# Side-chain edits at a nanobody interface with a MoaD/ThiS family protein

This site presents a binder with mixed chemistry: hydrophobic side chains on strands, a loop bearing aromatic and charged residues, and a glycine-rich tail that offers mostly backbone. A binder has to cover the nonpolar surface while supplying partners for the polar groups beside it. The target is a bacterial MoaD/ThiS family protein, and the binder is a nanobody. All structures and outcomes here come from computation, and no affinity has been measured.

Target sequence: MTIRVLNYIYDDKRELTIEADAPLRVRDILNRASIPLDLFGMAIAGGKVLLLDDLVPPGSEVRLIPPVGGG

Starting nanobody: QVQLQESGGGLVQPGGSLRLSCAASGFTDDIVLMRWYRQAPGEEREFVAFIIMLGDRTNYADSVKGRFTISRDNGKNTLYLQMNSLKPEDTAVYFCVAYLDTPDTSWGQGTQVTVSS

This is the structural model for those sequences.
Amino acid sequence: MTIRVLNYIYDDKRELTIEADAPLRVRDILNRASIPLDLFGMAIAGGKVLLLDDLVPPGSEVRLIPPVGGG
Amino acid sequence: QVQLQESGGGLVQPGGSLRLSCAASGFTDDIVLMRWYRQAPGEEREFVAFIIMLGDRTNYADSVKGRFTISRDNGKNTLYLQMNSLKPEDTAVYFCVAYLDTPDTSWGQGTQVTVSS
């Protein structure tokens, strides 16, 4: 089973596929993608906002968004 | 599937203002976020600002905070960059970029901003 990761933090390496047998926390996905946690703002999966300790199930797509200001 | 067209660049004196526009057409509902980049000759491309479509949340490079404002017109699918208090260091080609919910990325052709007395 896989999690498809779309990376909007960097311009390159826009897509990564992670092997996962169980749900992963967003922080674990960032670590596997070698993305420093301080470059992370939020993730989007299934139209919902996810934070570092929220789970992403196998077979999902997750979008990684850089930090945002007071918007 | 998304086409971008920038406008609004030009020559301006230090301390002046310009407003850049980026008109988006095509499958604009697929856009997840949009960015402004800039690139001066012989330098690497530099991040300026971005906006995410979910809630119009924004952020800026430190070098432009307080001077530049990114915004969006709901009715026209147009991204703006209001640039105030311009400095010679802001001289560059400015690019609008749209990032889709696929790995596809769409780039504009760029618009030249020149800040010189």

Numbering is sequential along each chain and follows no antibody scheme. In the starting model, CDR1 lies against the target's Tyr8, and the binder's Arg35, Tyr37 and Tyr99 surround the target's Asp11. CDR2 covers Met42, Ile44, Ile65 and the target's tail, while CDR3 reaches its Arg14 and Glu15. Each candidate is made from, and compared with, the working design, meaning the best one so far.

## 1. Asn59Gly

Asn59Gly, in CDR2, is predicted to impair binding severely. The asparagine hydrogen-bonds to the backbone of the target's Pro67 and rests against Pro67 and Val68. With glycine, no reliable complex is modelled. Removing the side chain probably costs both the polar anchor and the packing on the tail, so Asn59 stays.

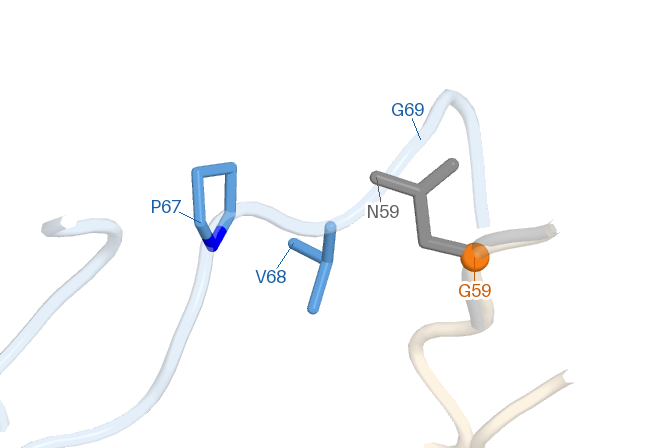
Asn59Gly overlaid on the earlier design's pose near target Pro67, Val68 and Gly69, with the old side chain gray, the new one orange and target residues blue. Each close-up shows one of several predicted models, with close polar atoms joined by dashes; the text follows the consensus of the predictions, so the two can differ.

## 2. Ile52Val

Shortening a CDR2 side chain through Ile52Val is predicted to improve binding. Isoleucine packs against the target's Met42 and Ile65, whereas valine only grazes these residues, Ile44 and Val68. Elsewhere, the binder's Tyr99 gains packing against the target's Asp11. The smaller hydrophobic group may let the surrounding interface settle more favorably. Val52 enters the working design.

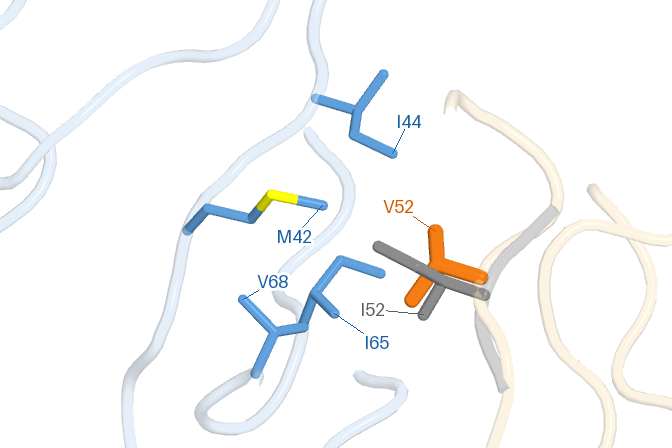
Ile52Val beside target Met42, Ile44, Ile65 and Val68.

## 3. Asp101Thr

With Asp101Thr in CDR3, predicted binding is greatly impaired. Asp101 hydrogen-bonds through its backbone to the target's Arg63, and the threonine variant finds no dependable placement. That bond does not explain the result, since threonine has the same backbone. Lost negative charge near the arginine, or a branched side chain reshaping the loop, could be responsible. The edit is dropped.

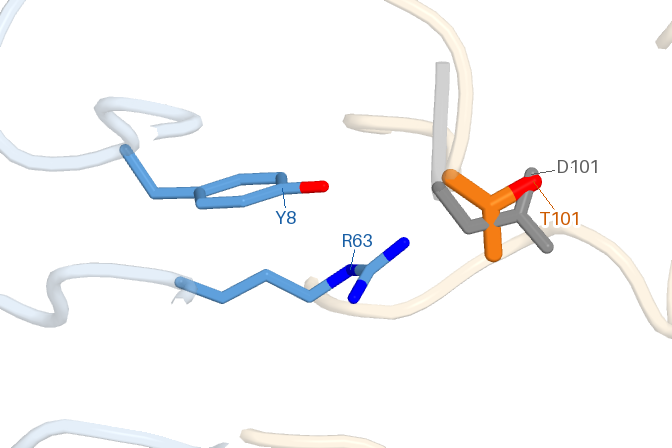
Asp101Thr overlaid on the earlier design's pose, with target Tyr8 and Arg63.

## 4. Phe50Val

Phe50Val, in CDR2, is predicted to improve binding. The phenyl ring lies against the target's Pro66 and Val68, while valine just brushes Val68. The binder's Val52 now packs against target Ile65 and Val68, although its Tyr99 and Leu100 lose contacts with target Arg14. Removing the ring plausibly allows closer seating around Val52. The working design now carries Val50 and Val52.

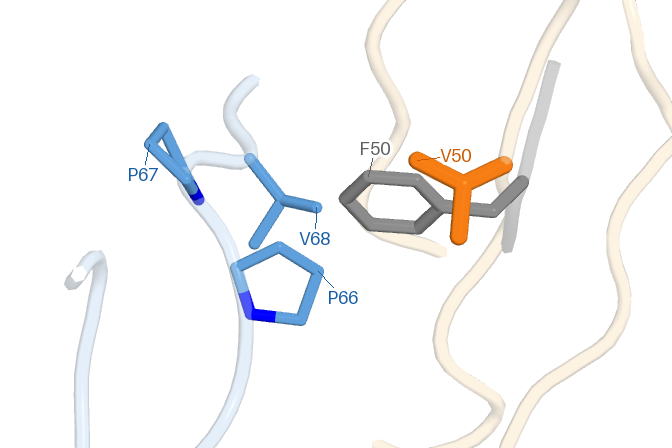
Phe50Val next to target Pro66, Pro67 and Val68.

## 5. Arg57Phe and Asn59Met

Combining Arg57Phe and Asn59Met in CDR2 is predicted to impair binding heavily. Arg57 packs against the target's Met42 and Val68, and Asn59 bonds to the target backbone at Pro67. With both replaced by nonpolar residues, the pose becomes uncertain. Methionine cannot replace the amide's hydrogen bonding, but the paired change leaves each edit's share unknown. Neither is kept.

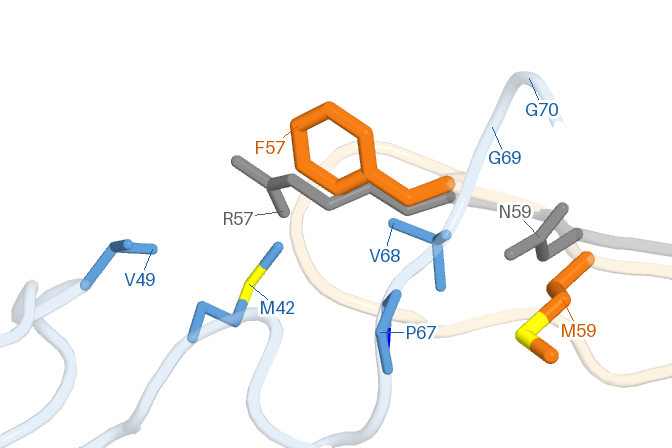
Arg57Phe and Asn59Met, with target Met42, Val49, Pro67, Val68, Gly69 and Gly70.

## 6. Asn59Tyr

Asn59Tyr is predicted to impair binding by a wide margin. Asparagine fits against the target's Pro67 and Val68, but tyrosine yields no trustworthy complex. Its hydroxyl can form hydrogen bonds, yet sits much farther from the main chain than the amide does. Together with the glycine result, this suggests that the position needs a polar group at the right distance. Asn59 is retained.

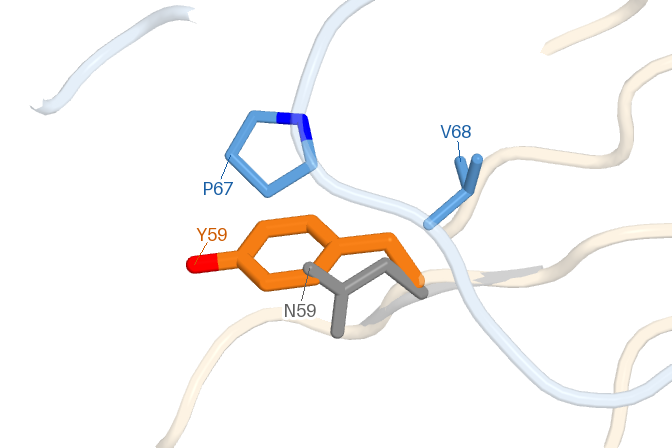
Asn59Tyr overlaid on the earlier design's pose beside target Pro67 and Val68.

## 7. Arg57Ile

On its own, Arg57Ile is predicted to impair binding sharply. The arginine lies against the target's Met42 and Val68, and no convincing pose emerges with isoleucine. Although these partners are hydrophobic, arginine's long, flexible chain may reach them while leaving its charge in solvent, which neither isoleucine nor phenylalanine could imitate. The working design keeps Arg57.

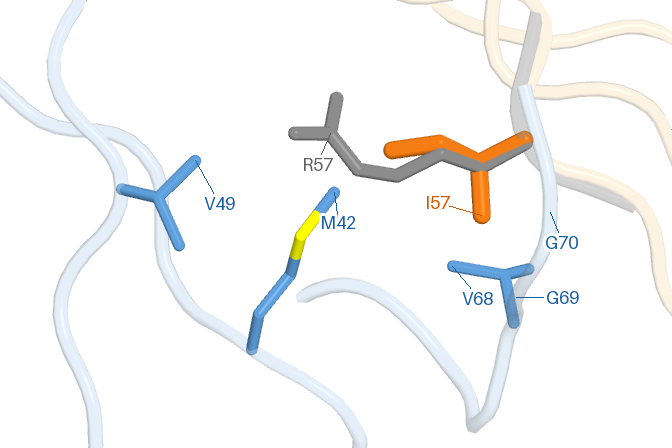
Arg57Ile overlaid on the earlier design's pose, with target Met42, Val49, Val68, Gly69 and Gly70.

## 8. Val50Asp and Gly55His

For the CDR2 pair Val50Asp and Gly55His, the prediction is strongly impaired binding. Val50 lightly touches the target's Val68, Gly55 skims its Gly70 and Gly71, and the candidate has no well-defined bound position. A carboxylate may be costly beside a nonpolar residue, or histidine may disturb a turn that relies on glycine. The causes cannot be separated, and both edits are discarded.

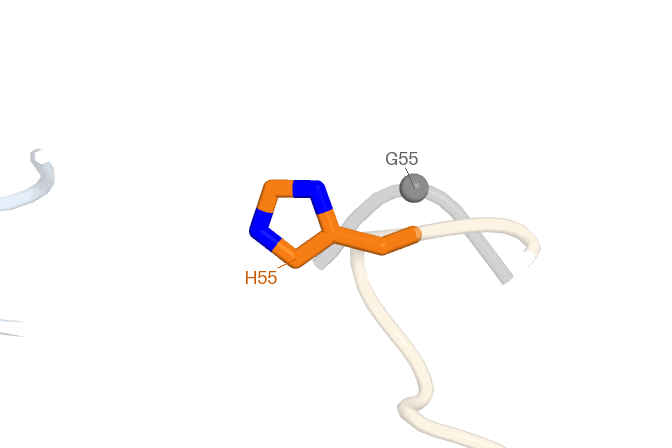
Gly55His overlaid on the earlier design's pose, with no target residue near enough to be drawn.

## 9. Val50Ser and Asp104Ile

Val50Ser in CDR2, together with Asp104Ile in CDR3, is predicted to impair binding substantially. Beforehand, Val50 grazes the target's Val68 and the backbone of Asp104 bonds to the target's Lys13. Afterwards, the complex cannot be placed with confidence. Serine removes hydrophobic surface and isoleucine removes an acid near a lysine, so either might matter. The working design is unchanged.

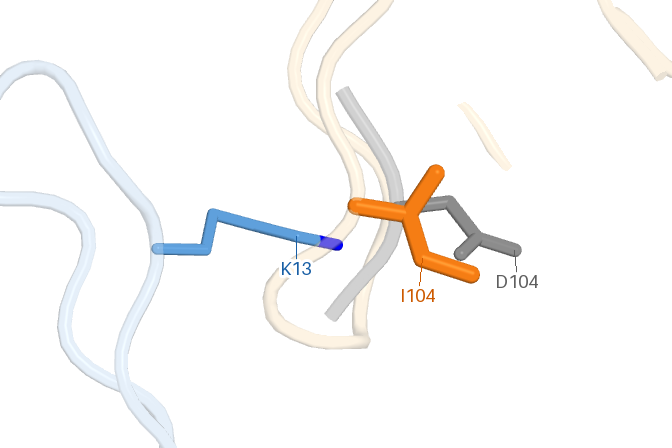
Asp104Ile overlaid on the earlier design's pose near target Lys13.

## 10. Thr58Tyr and Asp101Glu

Thr58Tyr in CDR2 and Asp101Glu in CDR3 are jointly predicted to improve binding. Tyr58 preserves the main-chain hydrogen bond to the target's Gly69 and adds packing against Gly70, whose exposed backbone suits a flat ring. Asp101 by now only skims the target, whereas Glu101 bonds through its backbone to target Tyr8 and Arg63. The binder's Leu33 also gains contact with target Ile65, while its Val32 leaves Arg63. Both edits are carried forward, though neither can be credited alone.

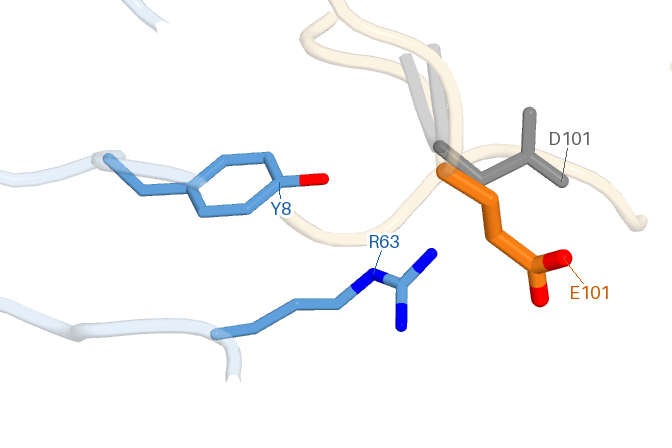
Asp101Glu with target Tyr8 and Arg63.

## 11. Val32Leu and Asp56Glu

A large impairment of binding is predicted for Val32Leu in CDR1 with Asp56Glu in CDR2. Leucine extends valine's packing on the target's Tyr8 to Arg63 and Ile65, while Glu56, like the aspartate, only brushes the glycine tail. However, the binder's Leu33 loses target Ile65 and its Pro103 loses Glu15. The larger leucine may displace its neighbor, but the glutamate could also contribute. Neither edit is adopted.

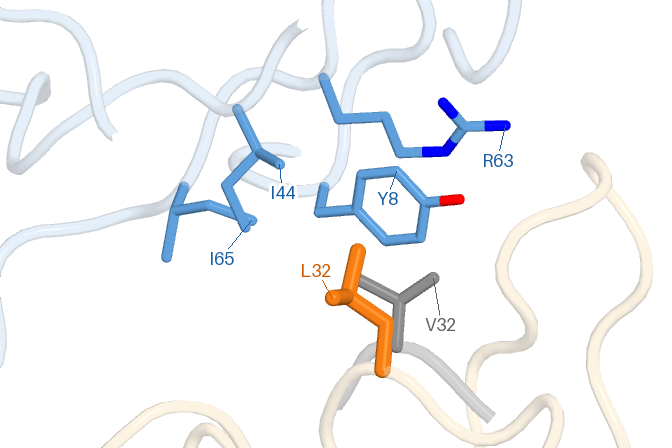
Val32Leu among target Tyr8, Ile44, Arg63 and Ile65.

## 12. Asn59Lys

Asn59Lys is predicted to impair binding, though less drastically than the earlier replacements here. Lysine maintains packing against the target's Pro67 and Val68 but loses the hydrogen bond to the Pro67 backbone. Packing appears to preserve the pose without compensating for the missing amide. Asn59 remains in place.

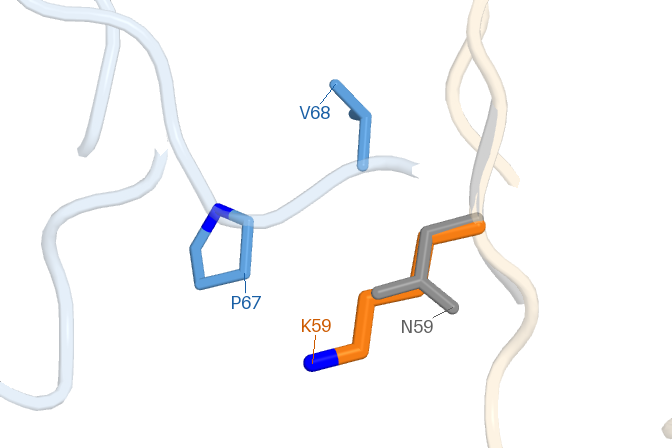
Asn59Lys beside target Pro67 and Val68.

## 13. Leu100Arg

In CDR3, Leu100Arg is predicted to impair binding. Both residues bond through their backbone to the target's Tyr8, so the effect seems indirect. The binder's Glu101 trades its backbone bonds to target Tyr8 and Arg63 for packing and a salt bridge with Arg63. The binder's Val32 regains Arg63, and its Pro103 loses target Leu6. The new ion pair apparently does not offset this rearrangement, and Leu100 stays.

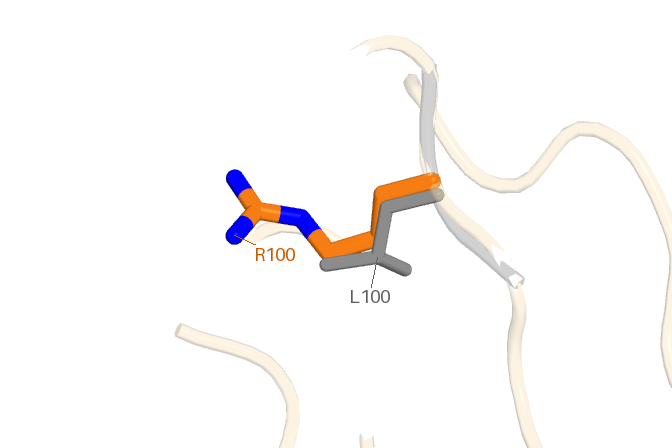
Leu100Arg, with no target residue close enough to appear.

## 14. Tyr99Lys

Predicted binding is severely impaired by Tyr99Lys in CDR3. Tyrosine packs against the target's Tyr8, Asp11 and Arg14 and hydrogen-bonds to Asp11. Lysine keeps the Tyr8 packing but bonds instead to the target backbone at Tyr10 and Asp11. The binder's Pro103 also loses target Arg14 and Glu15, and its Val52 loses Ile65. The broad ring probably supports the wider interface in a way a flexible chain cannot. The edit is rejected.

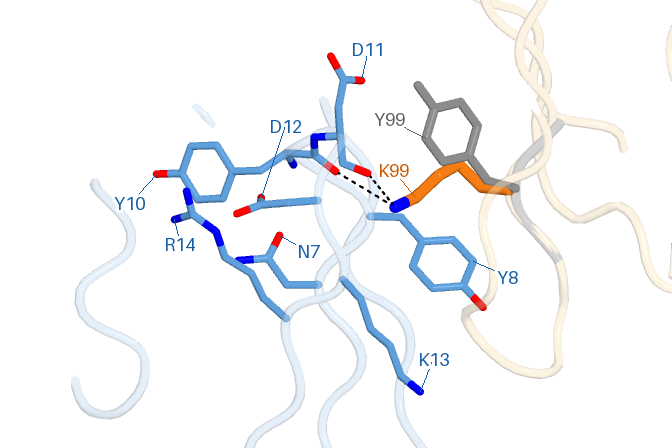
Tyr99Lys with target Asn7, Tyr8, Tyr10, Asp11, Asp12, Lys13 and Arg14.

## 15. Val50Asp and Tyr58Gln

Pairing Val50Asp with Tyr58Gln in CDR2 is predicted to impair binding greatly. Val50 sits at the edge of the target's Val68, while Tyr58 engages its Gly69 and Gly70. The candidate gives no credible pose. A polar residue at position 50 again accompanies a large loss, but it is never tested alone, and removing the ring may also matter. Both edits are set aside.

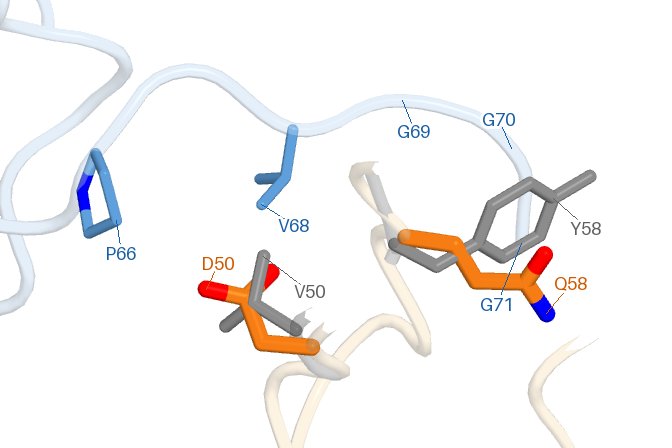
Tyr58Gln and Val50Asp overlaid on the earlier design's pose, with target Pro66, Val68, Gly69, Gly70 and Gly71.

## 16. Leu33Ser

Leu33Ser, in CDR1, is predicted to impair binding profoundly. Leucine spans the target's Tyr8 and Ile65, linking the loop to the hydrophobic strand surface. With serine, the modelled placement is unreliable, probably because a short polar side chain cannot fill that nonpolar space. Leu33 is kept.

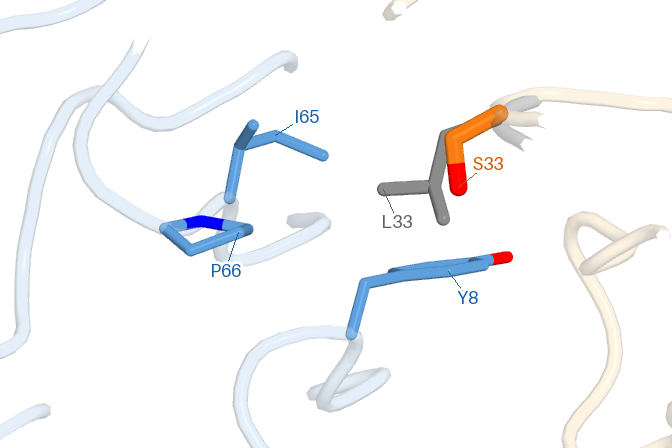
Leu33Ser overlaid on the earlier design's pose near target Tyr8, Ile65 and Pro66.

## The final design and what the target favors

The best design overall is candidate 10, which carries Phe50Val, Ile52Val, Thr58Tyr and Asp101Glu. It is predicted to bind far better than the starting nanobody, with moderate confidence in the modelled interface.

Final nanobody: QVQLQESGGGLVQPGGSLRLSCAASGFTDDIVLMRWYRQAPGEEREFVAVIVMLGDRYNYADSVKGRFTISRDNGKNTLYLQMNSLKPEDTAVYFCVAYLETPDTSWGQGTQVTVSS

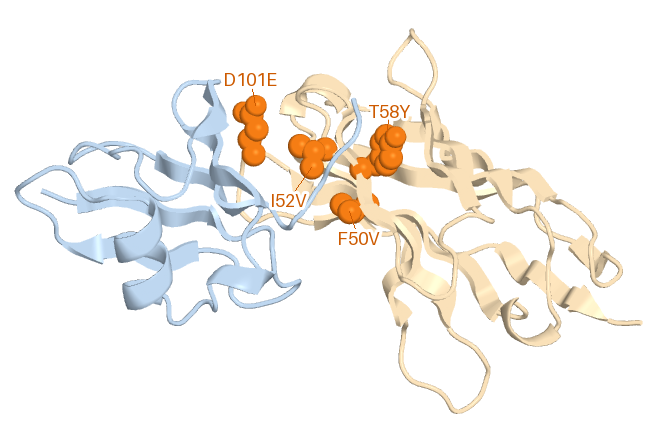
The whole final complex, with the target pale blue, the binder pale orange and side chains that differ from the start as orange spheres.

Around the target's Tyr8 and Asp11, the predictions favor a hydrophobic Leu33 and an aromatic Tyr99 on the binder. Its Arg35, Tyr37 and Arg45 supply charged and hydrogen-bonding partners for Asp11, although none is tested by editing. In CDR3, they favor leucine at 100 and an acidic residue at 101, whose backbones bond to the target.

Against the target's hydrophobic patch and tail, the predictions favor small nonpolar side chains at binder positions 50 and 52, the long Arg57 across Met42 and Val68, and the short amide of Asn59 at the Pro67 backbone. Tyr58 and Glu101 are supported only as a pair.

The predictions argue against replacing Asn59, putting a hydrophobic residue in place of Arg57, introducing serine at 33 or threonine at 101, and placing a basic residue at 99 or 100. Polar residues at 50 and extra bulk at 32 also look unfavorable, on the weaker evidence of paired edits.